# Mutating a nanobody against a TonB-dependent receptor

The target was a TonB-dependent receptor from Mucilaginibacter paludis, or possibly a single domain of it.

Target sequence: MYRNSNGSCTYSIVRSTSNADPVVTGKIYEYGTTVALKTTGAIRVDGKVMGKTDAEGKFSFALQPGTYRFEAVGIPYQTFETQKIKVESSDSIKLNIYVKLYKNPLQ

Starting nanobody (VHH) sequence: QVQLQESGGGLVQAGGSLRLSCAASGTIFDIDFVGWYRQAPGKERELVAGIASAGGKFYADSVKSRFTISRDNAKNTVYLQMNSLKPEDTAVYYCAAWDFDDFRKRYWGQGTQVTVSS

Modelled complex:
Amino acid sequence: MYRNSNGSCTYSIVRSTSNADPVVTGKIYEYGTTVALKTTGAIRVDGKVMGKTDAEGKFSFALQPGTYRFEAVGIPYQTFETQKIKVESSDSIKLNIYVKLYKNPLQ
Amino acid sequence: QVQLQESGGGLVQAGGSLRLSCAASGTIFDIDFVGWYRQAPGKERELVAGIASAGGKFYADSVKSRFTISRDNAKNTVYLQMNSLKPEDTAVYYCAAWDFDDFRKRYWGQGTQVTVSS
Repeated sequence: MYRNSNGSCTYSIVRSTSNADPVVTGKIYEYGTTVALKTTGAIRVDGKVMGKTDAEGKFSFALQPGTYRFEAVGIPYQTFETQKIKVESSDSIKLNIYVKLYKNPLQ
Repeated sequence: QVQLQESGGGLVQAGGSLRLSCAASGTIFDIDFVGWYRQAPGKERELVAGIASAGGKFYADSVKSRFTISRDNAKNTVYLQMNSLKPEDTAVYYCAAWDFDDFRKRYWGQGTQVTVSS
């Protein structure tokens, strides 16, 4: 588990024998619970939205091989950035993110 | 550019109800999150309720079961139904809108006063 002042994440990687673009799937939860975000969240890479969560807090998107920090955003939750994660061809990454509520509204 | 205008505030007795409206103007009301914030004198602005573009809703604990947020896309308007009002709900209520593609783009209304007398 990786954590900082804004939240935590866990990930696992399973590589298939298929020659396909890597895929990231997972959920965004309220920190310290198994409850999904109450509102829509999004996963960003370098400021670009890669996917938004569904009603169950799930996201799924494909990307090119590379090393990334994934950024989870959502109101009224803290913005959380993962550690660097190396993503290789045919990787299936399961990424679960736990974000803290923002104590004070953004200005 | 999006501009927001709140309406529906006023004076009401404790136990009463009010419905606030947040009408959006601009080219498109396609935003990821719309929220109602409130600020009482001497207190910090707080998020009261919000609605995501996908329909997910948030409520502060202090207003759960009493307040209901809803959206009318045809009218480009978000509503806050406030029931069982208490004197502690007295505040200026602000509508705000957020776009996740540019997280720094935030739009605020001018506010509408809600006063709940005991």

The site on the target combined strand residues (Ala42, Arg44, Lys48, Val49, Lys52, Val73) with loop residues (Lys38 to Gly41, Gly47, Thr53 to Ala55, Gly74 to Pro76, Pro105 to Gln107). Numbering runs sequentially along each chain and follows no antibody scheme.

However plausible they seem, the structures and binding effects below were all computed, never measured. Each mutant was built from, and compared with, the best design so far, called the incumbent. The first incumbent was the starting nanobody, which could not be placed on the target with confidence.

## F33W/D101P

This mutant enlarged the binder's Phe33, in CDR1, to tryptophan and replaced Asp101, in CDR3, with proline. Without a reliable starting pose, neither old residue had known contacts.

With F33W/D101P, predicted binding stayed about where it was. The pose remained uncertain, so little could be learned about either position, and the incumbent was kept.

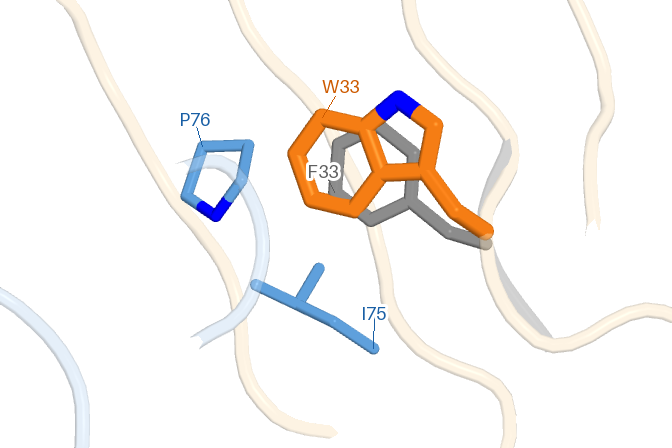
F33W near the target's Ile75 and Pro76, with the old binder laid onto the new pose; in all close-ups the old side chain is gray, the new one orange and target residues blue. Here and below, any dashes link polar atoms that lie close in one sampled model; only those that persist from model to model count as bonds in the text.

## D101W

Here the binder's Asp101, with no assignable partner, became a large aromatic residue.

D101W was predicted to disfavor complex formation, and it was dropped. Neither design had a trustworthy pose, so no contact could explain the decline.

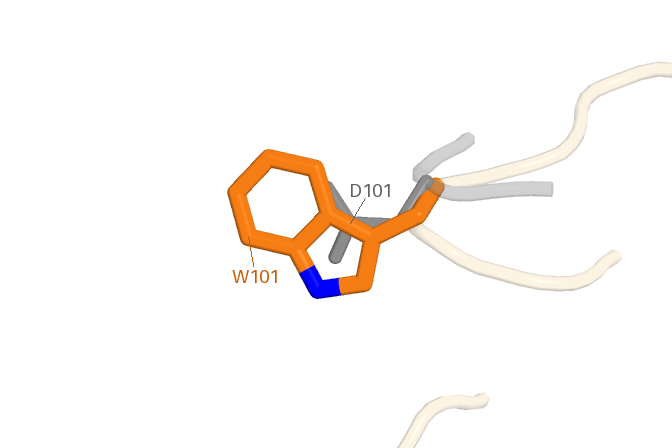
D101W with the old binder laid onto the new pose and no target residue close enough to be drawn.

## W98D

The binder's Trp98, early in CDR3 and also without known contacts, was exchanged for a small, acidic aspartate.

The predicted verdict on W98D was improved binding, and the mutant became the incumbent. A credible pose emerged, with Asp98 resting against the target's Ile75. Since isoleucine offers a carboxylate no charged partner, the benefit may have come from removing a bulky ring that hindered docking.

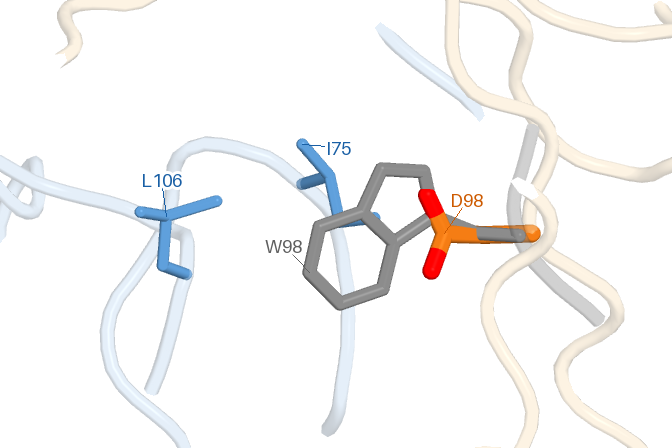
W98D beside the target's Ile75 and Leu106.

## F33Y

In the new incumbent, CDR1's Phe33 lay against the target's Thr39 and Ile75. Tyrosine added one hydroxyl to its ring.

Where F33Y was made, predicted affinity fell steeply, and the incumbent stood. The pose was no longer dependable. Perhaps the hydroxyl was crowded, or buried without a hydrogen-bond partner. The earlier tryptophan was no guide, having been tried in a pair and before there was a pose to lose.

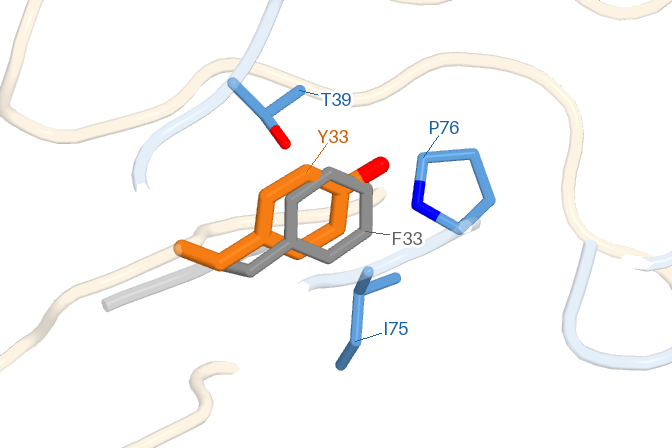
F33Y with the target's Thr39, Ile75 and Pro76.

## G56S

The binder's Gly56, in CDR2, only grazed the target's Lys38 and Thr39. Serine gave it a short polar side chain.

The G56S variant was predicted to bind less strongly and was set aside. Its placement was uncertain. Serine may have cost some of glycine's backbone freedom while adding too little surface to compensate.

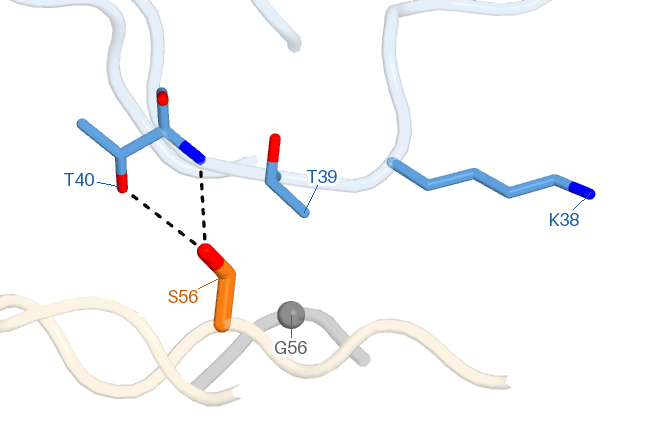
G56S near the target's Lys38, Thr39 and Thr40.

## R106Y

The binder's Arg106, late in CDR3, made glancing contact with the target's Ile75, Pro105 and Leu106. Tyrosine replaced its flexible, positively charged side chain with a neutral ring.

Set against the target, R106Y showed a large loss in predicted affinity and was discarded. No reliable pose survived. Such light contacts did not explain so large an effect, though the arginine might have helped to shape CDR3.

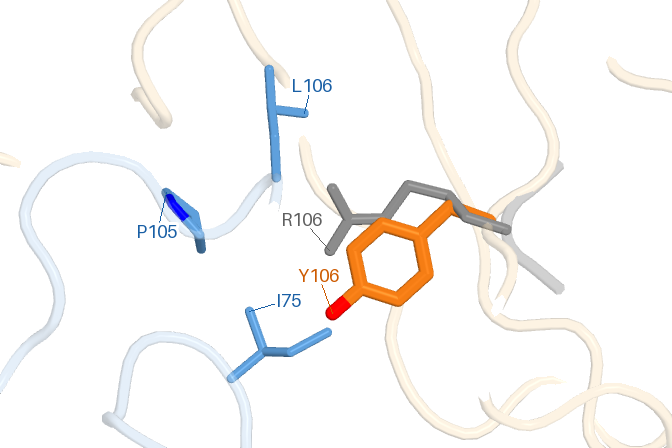
R106Y laid onto the earlier design's pose, beside the target's Ile75, Pro105 and Leu106.

## F58L

The binder's Phe58, in CDR2, sat against the target's Pro76. Leucine kept the position hydrophobic but removed the ring.

Predicted binding went down with F58L, so the incumbent remained. The mutant could not be positioned confidently. Aromatic faces stack well on proline rings, and a branched leucine was probably a poorer match.

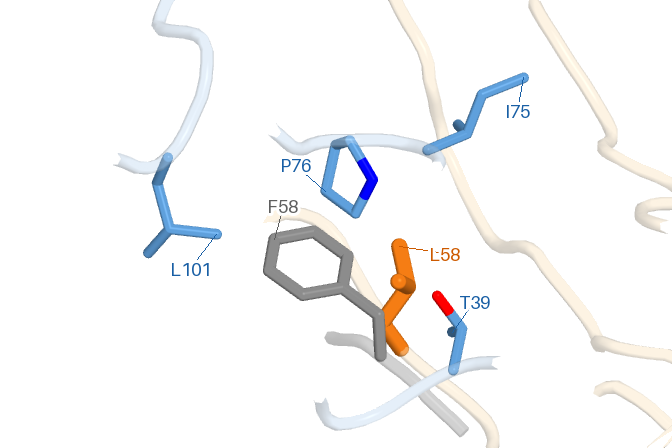
F58L among the target's Thr39, Ile75, Pro76 and Leu101.

## G56Y

The binder's Gly56, still just brushing the target's Lys38 and Thr39, was this time changed to tyrosine.

G56Y was expected to favor complex formation, and it joined W98D in the incumbent. Tyr56 packed against both target residues. The binder's Ser53 and Ala54 gained backbone hydrogen bonds to the target's Thr40, which the binder's Asp32 also came to touch. Meanwhile, the binder's Phe33 lost the target's Thr39, and its Leu47 lost Pro76. Unlike serine, a broad ring could cover the nonpolar parts of lysine and threonine, which may have helped seat CDR2.

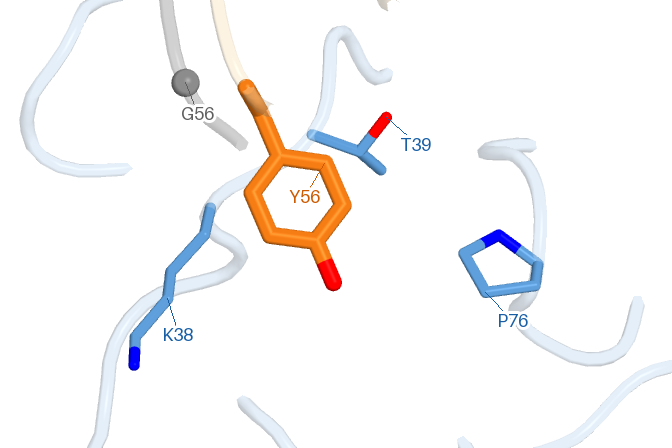
G56Y with the target's Lys38, Thr39 and Pro76.

## D98V

The binder's Asp98 was leaning on the target's Ile75. Valine offered similar size without the charge.

For D98V, the computed call was essentially unchanged binding, and Asp98 stayed. Val98 also packed on Ile75, while the binder's Asp101 gained a hydrogen bond to the backbone of the target's Val49. That two such different side chains served equally suggested that compactness mattered more than charge at position 98.

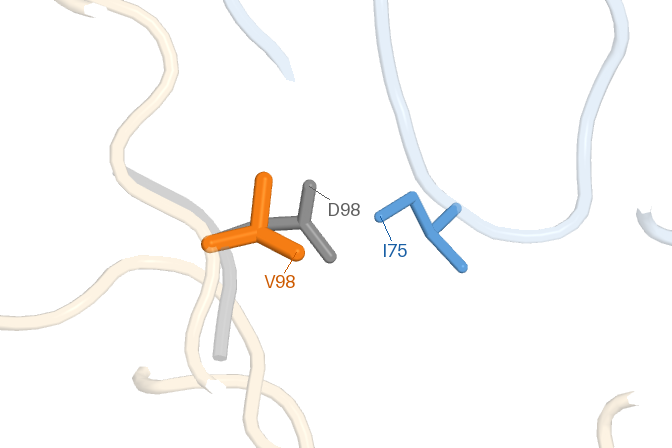
D98V next to the target's Ile75.

## Y56R

The binder's Tyr56, lying across the target's Lys38 and Thr39, was swapped for a long, cationic arginine.

With Y56R in place, modelled affinity dropped sharply, and the tyrosine was retained. Confidence in the pose was lost. Removing the ring and bringing a positive charge close to Lys38 could both have contributed.

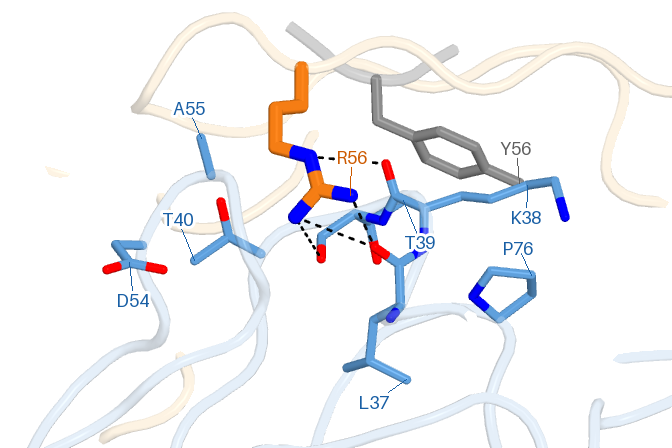
Y56R amid target residues including Lys38, Thr39, Thr40 and Pro76.

## A54L/F103Y

In CDR2, the binder's Ala54 hydrogen-bonded through its backbone to the target's Thr40. In CDR3, Phe103 only skimmed the target's Arg44. They became leucine and tyrosine, respectively.

The A54L/F103Y variant was predicted to bind more strongly, and both mutations entered the incumbent. Leu54 kept the backbone bond and added packing on the target's Thr40 and Asp54, whereas Tyr103 had no persistent target contact. The binder's Asp101 also bonded to the backbone of the target's Val49. The extra packing might have helped, but with two simultaneous mutations neither could be given the credit.

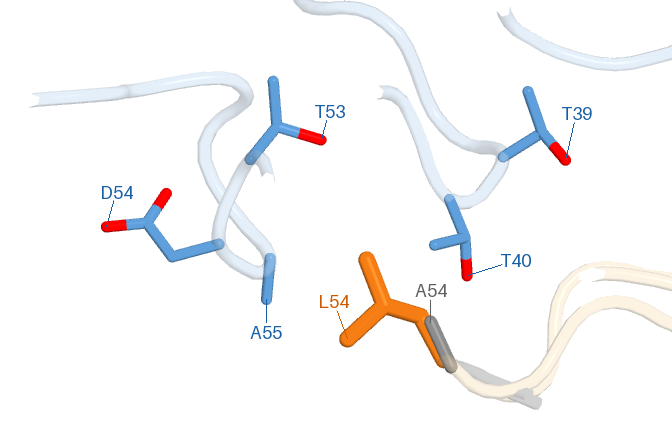
A54L beside the target's Thr39, Thr40, Thr53, Asp54 and Ala55.

## D101E

The binder's Asp101 touched the target's Val49 and hydrogen-bonded to its backbone. Glutamate lengthened the side chain by one carbon.

Modelled against the target, D101E brought no real change in affinity, and the incumbent held. Glu101 kept the packing but not the hydrogen bond. That bond thus seemed to be worth little, in keeping with its appearance in D98V without a predicted gain.

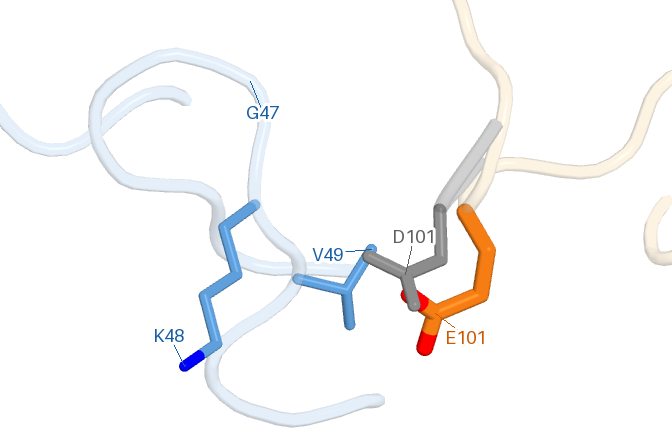
D101E near the target's Gly47, Lys48 and Val49.

## Y56F

This mutant removed the hydroxyl from the binder's Tyr56, whose side chain rested on the target's Lys38 and Thr39.

Predicted binding held steady with Y56F, so Tyr56 was kept. Phe56 packed on the same two residues, which pointed to the aromatic ring as the useful part and the hydroxyl as dispensable.

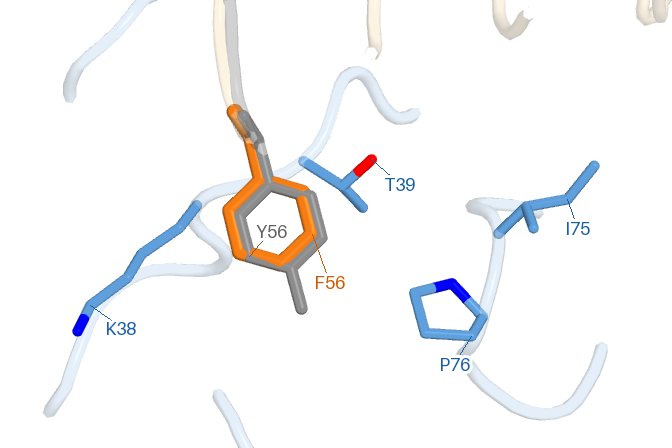
Y56F with the target's Lys38, Thr39, Ile75 and Pro76.

## D32Y/Y56N

The binder's Asp32, in CDR1, formed a salt bridge with the target's Lys52, and its Tyr56 covered the target's Lys38 and Thr39. They were changed to tyrosine and asparagine, respectively.

D32Y/Y56N was predicted to disfavor complex formation to a large degree and was rejected. It yielded no convincing pose. A charge pair and an aromatic contact had been removed together, so either or both could have been responsible.

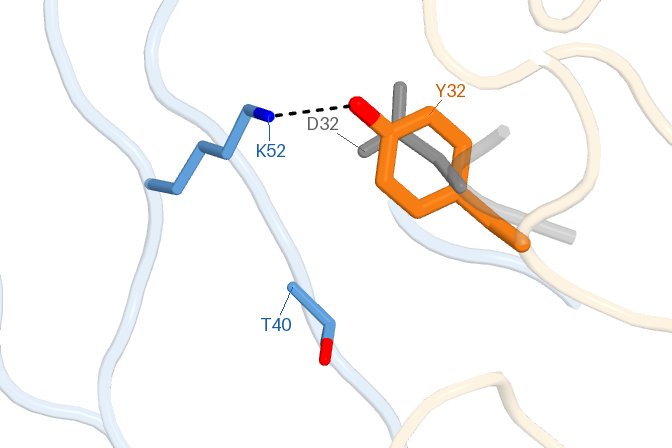
D32Y near the target's Thr40 and Lys52.

## L54H/Y56T

The binder's Leu54 packed on the target's Thr40 and Asp54 and made a backbone bond to Thr40, while Tyr56 lay on the target's Lys38 and Thr39. Histidine and threonine took their places.

The prediction for L54H/Y56T was greatly weakened binding, leaving the incumbent in place. His54 hydrogen-bonded to Thr40 and packed on Thr40, Asp54 and Ala55, but the backbone bond was gone, and Thr56 reached only Lys38. Elsewhere, the binder's Asp101 traded its bond to the target's Val49 for a salt bridge with Lys52. The binder's Asp32 packed on that lysine, and its Leu47 regained the target's Pro76.

New contacts evidently did not guarantee a better design. Loss of the ring at position 56 fitted the earlier results, although histidine could have shared the blame.

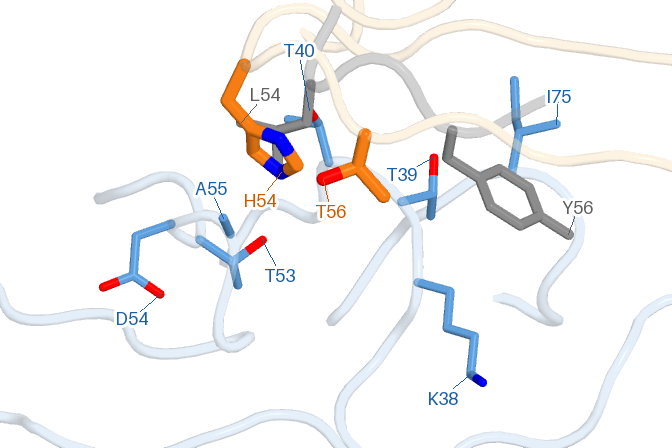
L54H/Y56T with target residues including Lys38, Thr39, Thr40, Asp54 and Ala55.

## A52T/S53A

In CDR2, the binder's Ala52 nestled against the target's Thr39 and Thr40, and Ser53 hydrogen-bonded to Thr40 through both backbone and side chain. The mutations enlarged the first residue and stripped the hydroxyl from the second.

Where A52T/S53A was introduced, predicted affinity plunged, and neither mutation was kept. The pose became unreliable. Crowding by a branched threonine and loss of the serine's hydrogen bond were both plausible causes, which this mutant could not separate.

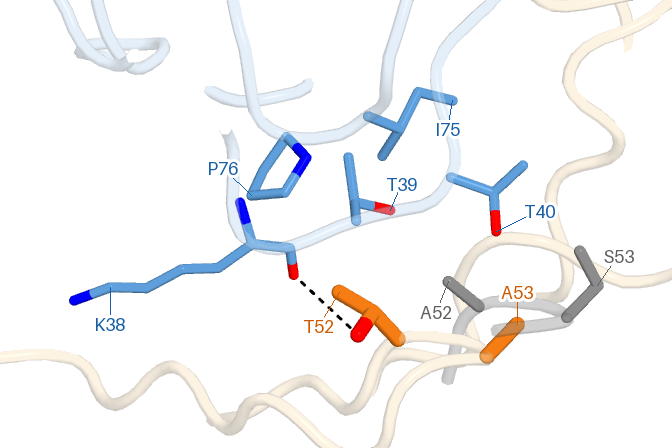
A52T/S53A near target residues including Lys38, Thr39 and Thr40.

## L54S

The binder's Leu54, with its backbone bond to the target's Thr40 and its packing on Thr40 and Asp54, was shortened to a polar serine.

The L54S variant was expected to bind about as strongly, and the incumbent was unchanged. Ser54 preserved the backbone bond and replaced the packing with a hydrogen bond to the backbone of the target's Lys38. Leucine's bulk therefore appeared unnecessary, or at least replaceable by a polar contact.

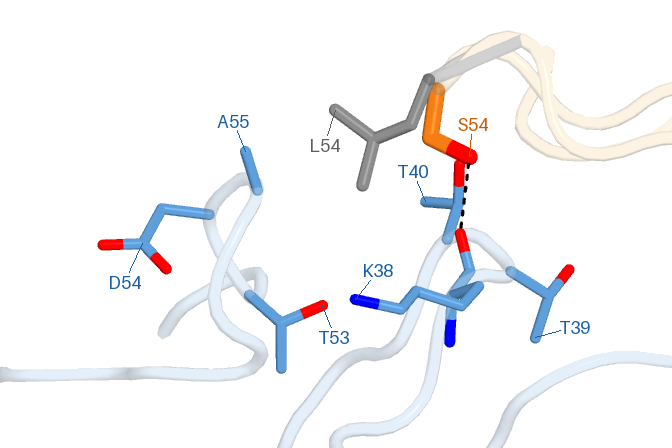
L54S among target residues including Lys38, Thr40 and Asp54.

## The final design

The best design carried A54L/G56Y/W98D/F103Y. It was predicted to bind far better than the starting nanobody, and its interface was modelled with confidence.

Final sequence: QVQLQESGGGLVQAGGSLRLSCAASGTIFDIDFVGWYRQAPGKERELVAGIASLGYKFYADSVKSRFTISRDNAKNTVYLQMNSLKPEDTAVYYCAADDFDDYRKRYWGQGTQVTVSS

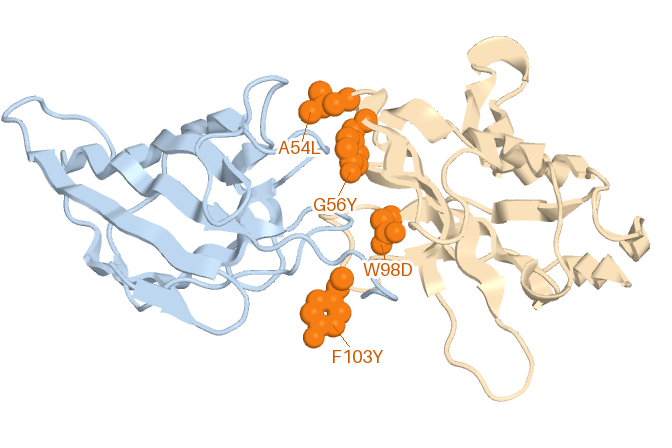
The whole final complex, with the target pale blue, the binder pale orange and side chains that differ from the start shown as orange spheres.

## What this target wants from a binder

The predictions favored a CDR2 fitted closely to the target's Lys38, Thr39 and Thr40. On the binder, that meant an aromatic ring at position 56, either tyrosine or phenylalanine, with Ala52 and Ser53 left intact as a pair. Position 54 accepted leucine or serine, both of which kept a backbone bond to the target's Thr40.

Around the target's Ile75 and Pro76, the models preferred phenylalanine at binder positions 33 and 58 and a compact residue, aspartate or valine, at 98. The binder's Phe100 spread across the target's Thr40 to Ala42 and Val73 to Ile75 and made a backbone bond to Arg44. It looked central but was never mutated. The binder's Asp32 paired with the target's Lys52, though its contribution was never isolated, and either acidic residue served at binder position 101.

The predictions argued against tryptophan at binder positions 98 or 101, tyrosine at 33, leucine at 58, and small polar residues or arginine at 56. They also argued against replacing the binder's Arg106 with tyrosine, a reminder that even a residue with only faint target contacts could matter.